# Shaping a minibinder against Ribonuclease 3

An arginine projects from a helix of Ribonuclease 3 from Cyanophyceae, offering both a positive charge and a long carbon stem at a site rich in nonpolar side chains. Here a 66-residue minibinder is varied against that site. Every structure and every effect on binding comes from computation, and none from experiment.

Target: MKSEHITFIEEKLGYTFLDKNLLVRALTRKAFAQEQQQGRNCEDQEVYRILGDAILKAILTELLIERGYSSRESITNKKSEIERRESLGNLFRDLDIASFIRLGRGEQKQNIVQQSSVLGETFEALIAAIYLDTKSYEVTKNLISKLFSSLLS

Starting binder: QRFVDPNYKFTGEQKRGVRRIARIVRDGRATAQQLDILIFMYLHLQKDGYSDDKIMLIFDLFLKGN

Structure prediction before any mutation:
């Protein structure tokens, strides 16, 4: 990935990676990685998506408590609303970085980047990449608070 | 996939925290992968100055609110 593309993505996220490879991995679909040949093991976003899902749930829970949500039910309902694929997908579209997702050949032909599920999965993977790079829950929480601010009202 | 380094040596305080996480996981019916992720996050939260009680509250709400 070109360095100017990395810089643009970092500006949109409000985070500068120490290890740029974590960013590239978060943007890499499994299909793209499987299409890489000649003994290269290209890592994909799948493991990051799983970690990012858990990180996002924990951070949203804490942010909602700070915003005055006081019952398990209200926290659960609002967190679930924020995490819907359409919600995450729309928030991701506002970042204007979907064109940098590394798609498999079939995925390009099917234009799957328009699917909210694909964008939401990639957003979760990016959250994990930030967390792994900074090694700090608090840094990640502060970033998510800014990125998700429109949904946290 | 395992996020916690299998060679990581937990402190006594961290071992107590891990036991509390295991209780929450057992009550919430979490998978082994979820346990690994929660322990991984616990180590970072603790390093960031979160009290164990606050960490367990967040994890309990996260797990039982799914």

Each round alters the template, meaning the best design so far. Changed residues belong to the binder, and the partners they touch belong to the target.

## Round 1

In helix 2, M41 rests on target A54 and I55, H44 hydrogen-bonds to Y131, and D48 to S136 and the backbone of Y137 and E138. What does M41->F + H44->V + D48->Y do?

Result: It scores far below the template, with no reliable bound arrangement. Lost hydrogen bonds and added bulk are plausible causes.

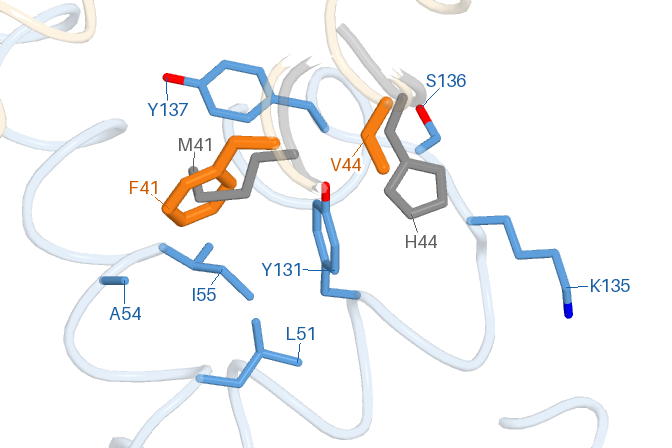
M41->F + H44->V is overlaid on the earlier pose near target A54, I55 and Y131, with old side chains gray, new ones orange and target residues blue. The close-ups each come from a single predicted structure, whose polar contacts are dashed; the text counts only contacts that most of the models share.

## Round 2

Helix 2 residues Q33 and L45 graze target I50 and lean on Y137, respectively, while loop residue G65 brushes R72. How does Q33->Y + L45->I + G65->Y fare?

Result: The variant ranks far worse. Its placement is uncertain, so contacts cannot explain why.

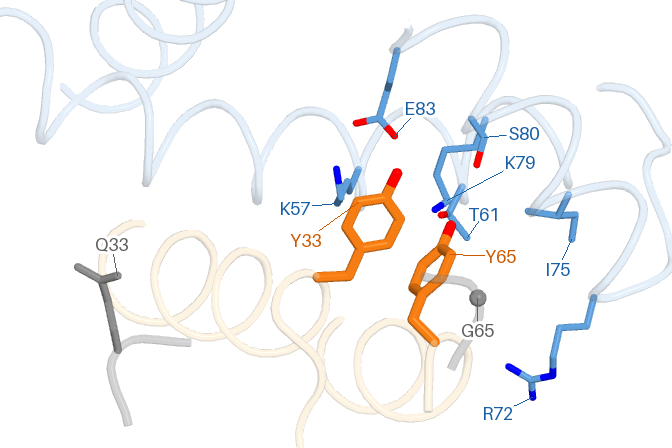
G65->Y + Q33->Y is overlaid on the earlier pose, with target K57, R72 and K79.

## Round 3

Loop residue F3 covers target V47 and L51, D48 holds the S136 to E138 segment, and F62 in helix 3 meets K57. What follows from F3->L + D48->V + F62->E?

Result: The set is predicted to be strongly deleterious, and no dependable pose emerges. Valine's inability to make aspartate's hydrogen bonds may contribute.

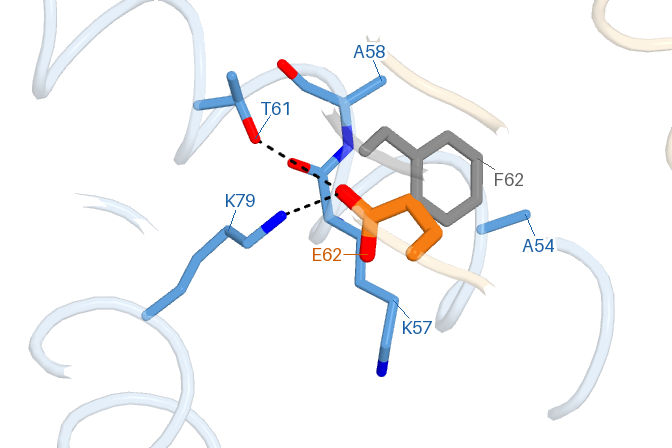
F62->E is shown with target K57 and K79.

## Round 4

I37 in helix 2 touches target I50 and L51, L61 in helix 3 touches T61, I65 and R72, and terminal N66 has no lasting partner. What about I37->F + L61->M + N66->D?

Result: It ranks far worse and cannot be placed confidently. Reshaping two nonpolar contacts may spoil the fit.

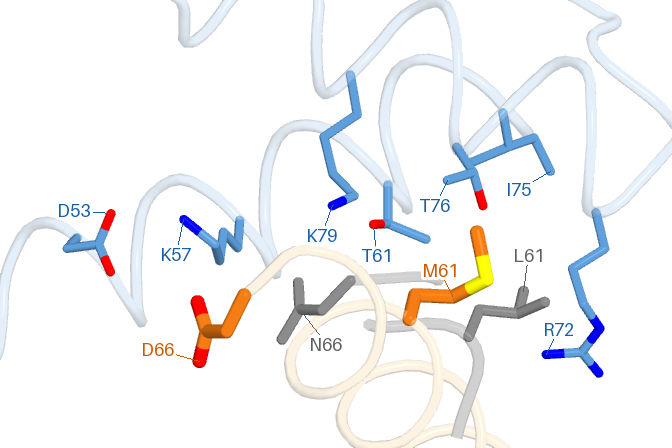
L61->M + N66->D appears with target T61, R72 and K79.

## Round 5

The ring of F62 lies against target K57. What happens with F62->A alone?

Result: It scores above the template and replaces it. Alanine still touches K57, and its backbone gains a hydrogen bond to target K79. The smaller side chain probably lets the main chain approach that lysine.

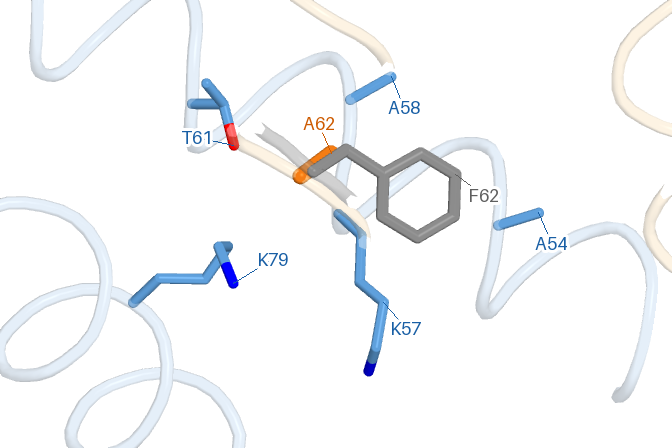
F62->A is shown with target K57, A58 and K79.

## Round 6

In helix 3, I58 contacts target A58 and E62, and L61 contacts T61 and R72, while terminal N66 remains free. How does I58->M + L61->Y + N66->H compare?

Result: It ranks far worse. M58 trades target A58 for Y137, and Y61 adds I65 and I75, but binder D48 loses its bond to S136. The longer side chains may push the binder out of register.

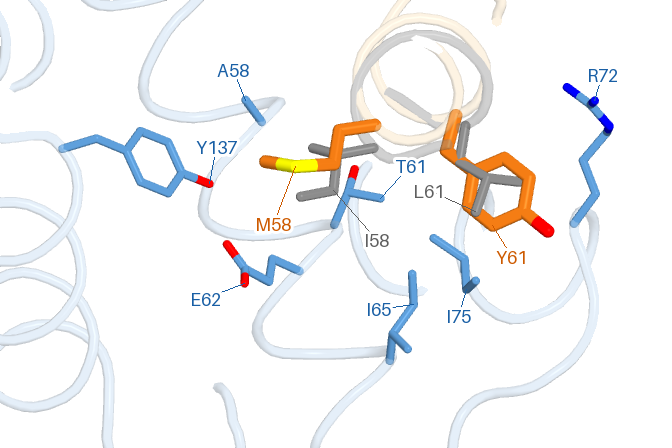
L61->Y + I58->M appears with target E62, I65, R72 and Y137.

## Round 7

Along helix 2, A32 has no steady partner, L45 meets target Y137, and D48 bonds to the S136 segment. What does A32->P + L45->M + D48->E bring?

Result: Predicted to be beneficial, all three changes enter the template. M45 stays on Y137, E48 keeps the hydrogen bonds while also resting against S136 and Y137, and binder M41 reaches A58. Extra reach may seat the helix better, though no change is isolated.

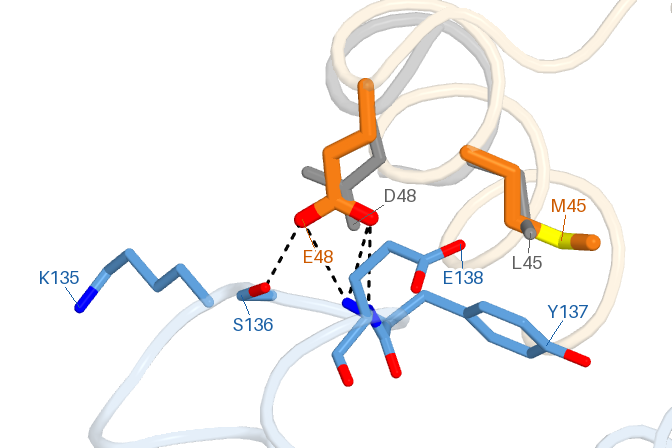
D48->E + L45->M is shown with target S136, Y137 and E138.

## Round 8

Q33 touches target I50, E48 grips the S136 segment, and K64 in the tail lies against R72. Where does Q33->M + E48->D + K64->D rank?

Result: About level, so the template stays. D64 forms a salt bridge with R72, touches T76 and bonds through its backbone to K79, while D48 covers less of its segment. A gain and a loss may cancel.

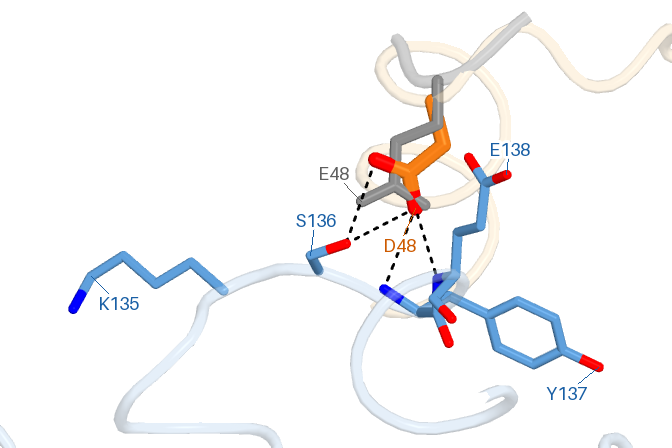
E48->D appears beside target S136, Y137 and E138.

## Round 9

I37 sits on target I50 and L51, E48 on the S136 segment, and I58 on A58 and E62. What comes of I37->V + E48->L + I58->M?

Result: The design scores far below the template and lacks a trustworthy pose. One possible reason is that leucine cannot accept glutamate's hydrogen bonds.

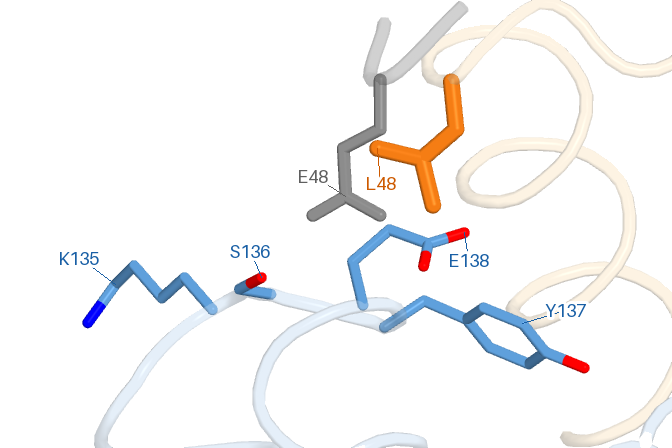
E48->L is shown with target S136, Y137 and E138.

## Round 10

F3 touches target V47 and L51, G28 in helix 1 has no regular contact, and K64 adjoins R72. How does F3->W + G28->H + K64->D do?

Result: It ranks better and becomes the template. W3 extends to target Y48 and L132, H28 skims R72, and D64 pairs with R72 and bonds to K79 as before. Broader nonpolar cover and complementary charge could both help.

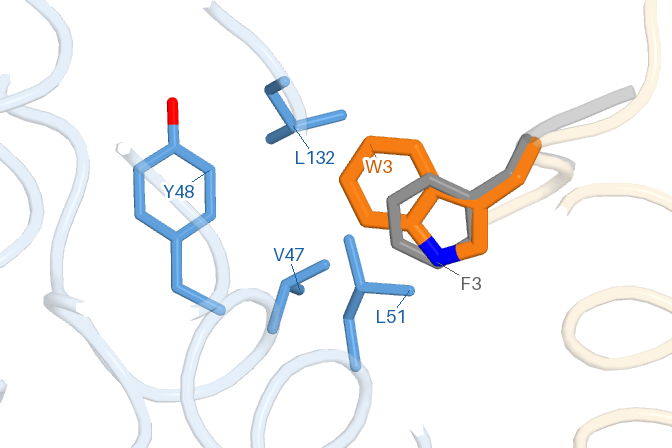
F3->W appears with target V47, Y48, L51 and L132.

## Round 11

Terminal Q1 touches target V47, I58 meets A58 and E62, and D64 pairs with R72. What is the effect of Q1->L + I58->T + D64->Q?

Result: The combination is predicted to be strongly deleterious. L1 keeps V47, T58 swaps E62 for T61, and Q64 replaces the salt bridge with hydrogen bonds to R72 and T76. The lost charge or the smaller, polar residue at 58 may be responsible.

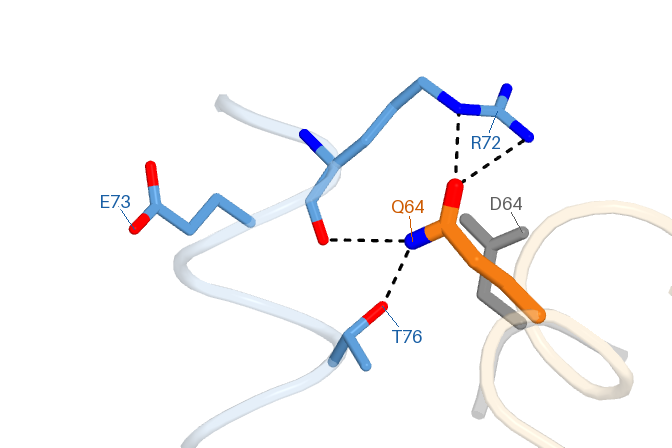
D64->Q is shown with target R72 and T76.

## Round 12

W3 spans target V47, Y48, L51 and L132, Q34 in helix 2 lacks a partner, and K54 in helix 3 forms a salt bridge with E62. What about W3->F + Q34->L + K54->R?

Result: It scores about the same and is not kept. F3 gives up Y48 and L132, L34 grazes A54, and R54 retains the bridge while lying against E62. Either these offset one another or tryptophan adds little.

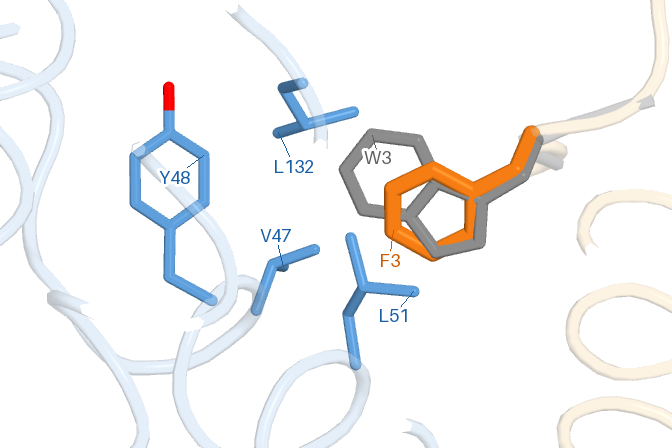
W3->F appears with target V47, Y48, L51 and L132.

## Round 13

E48 bonds to the target's S136 segment, loop residue Y50 bonds to E62, and L61 rests on T61 and R72. How does E48->Y + Y50->R + L61->D fare?

Result: It ranks far worse, despite salt bridges from R50 to E62 and E138 and from D61 to R72. These probably cannot repay the lost hydrogen bonds at 48 and lost packing at 61. R50 also approaches the like charge of target K141.

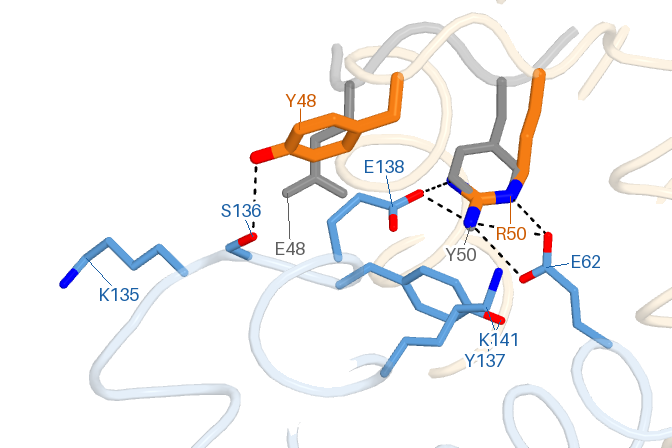
Y50->R + E48->Y is shown with target E62, E138 and K141.

## Round 14

Besides bonding to target E62, Y50 lies against Y137 and E138. What does Y50->V do alone?

Result: It is predicted to be neutral, and the template stands. Valine makes no steady contact, so the tyrosine's contacts appear dispensable, perhaps because binder K54 now settles against E62.

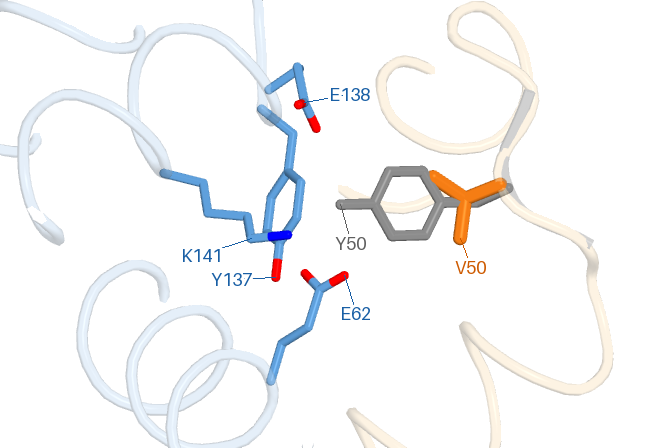
Y50->V appears with target E62, Y137 and E138.

## Round 15

Loop residue R29 has no persistent target partner. What follows from R29->N?

Result: The ranking hardly moves, and R29 stays. Asparagine is equally unengaged, which likely explains the tie.

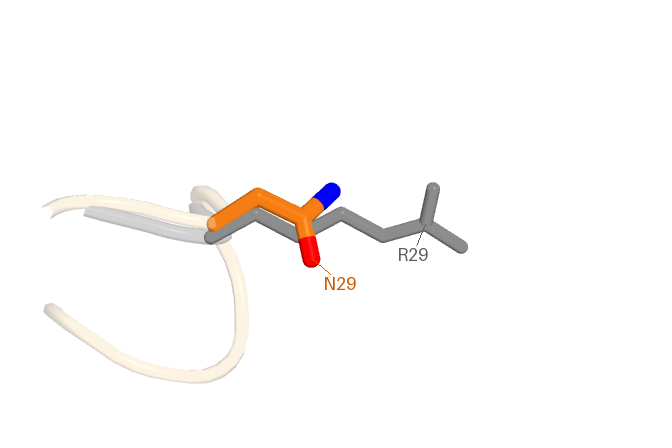
R29->N is shown with no target residue close enough to draw.

## Round 16

Q33 touches target I50, Q46 in helix 2 is free of the target, and L57 in helix 3 brushes I65. Where does Q33->D + Q46->R + L57->K land?

Result: It scores level with the template, which is retained. D33 lets go of I50, R46 finds no partner, and K57 still brushes I65, suggesting that these positions are peripheral.

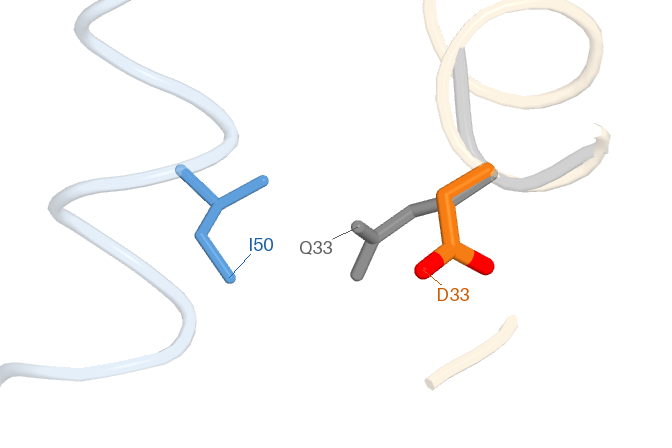
Q33->D appears with target I50.

## Round 17

Q33 meets target I50, F40 in helix 2 covers Y131 and L132, and K54 pairs with E62. What does Q33->D + F40->H + K54->E do?

Result: The set is predicted to be neutral and is not adopted. D33 and E54 disengage, and H40 leaves L132 but takes over the hydrogen bond to Y131 from binder H44, which turns to the backbone of target K135. This rearrangement may compensate for the losses.

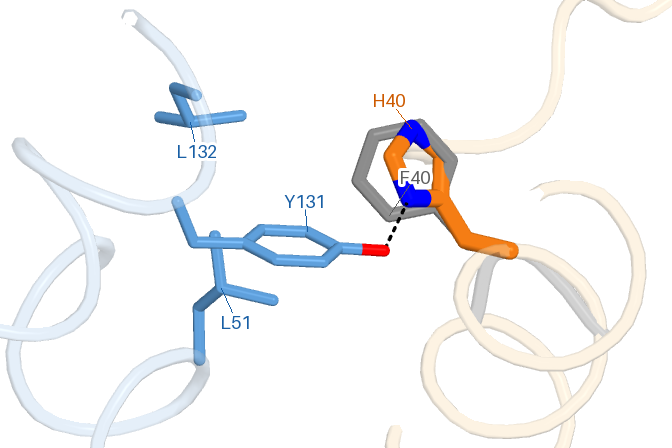
F40->H is shown with target L51, Y131 and L132.

## What the target favors

The best design carries F3->W + G28->H + A32->P + L45->M + D48->E + F62->A + K64->D. It ranks far better than the start and has a confidently predicted interface.

Final binder: QRWVDPNYKFTGEQKRGVRRIARIVRDHRATPQQLDILIFMYLHMQKEGYSDDKIMLIFDLALDGN

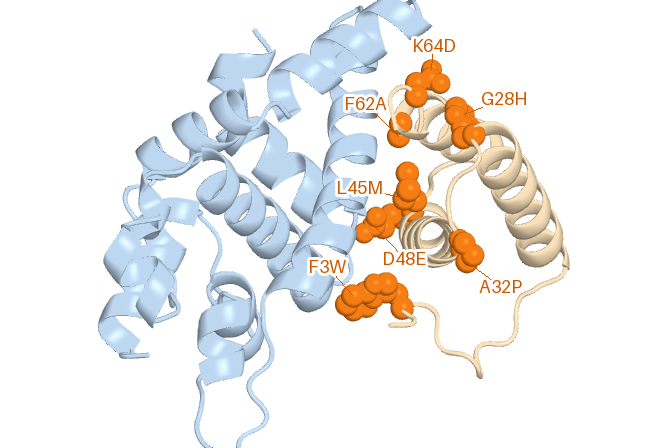
The final complex shows the target in pale blue and the binder in pale orange, with side chains that differ from the start as orange spheres.

The predictions favor an acidic residue at binder position 48, accepting hydrogen bonds from target S136 and the adjoining backbone. They also favor a nonpolar face: an aromatic ring at 3 over target V47 and L51, I37, M41 and M45 along helix 2, and I58 and L61 in helix 3. Near target K79 and R72, alanine at 62 has the clearest support, while aspartate at 64 is a plausible partner for the arginine.

Binder positions 29, 33, 50 and 54 appear tolerant, and 40 accepts phenylalanine or histidine. The predictions discourage nonpolar or aromatic residues at 48, the tested replacements of I58 and L61, and trading packing for extra salt bridges, although each of these cautions rests on changes made in combination.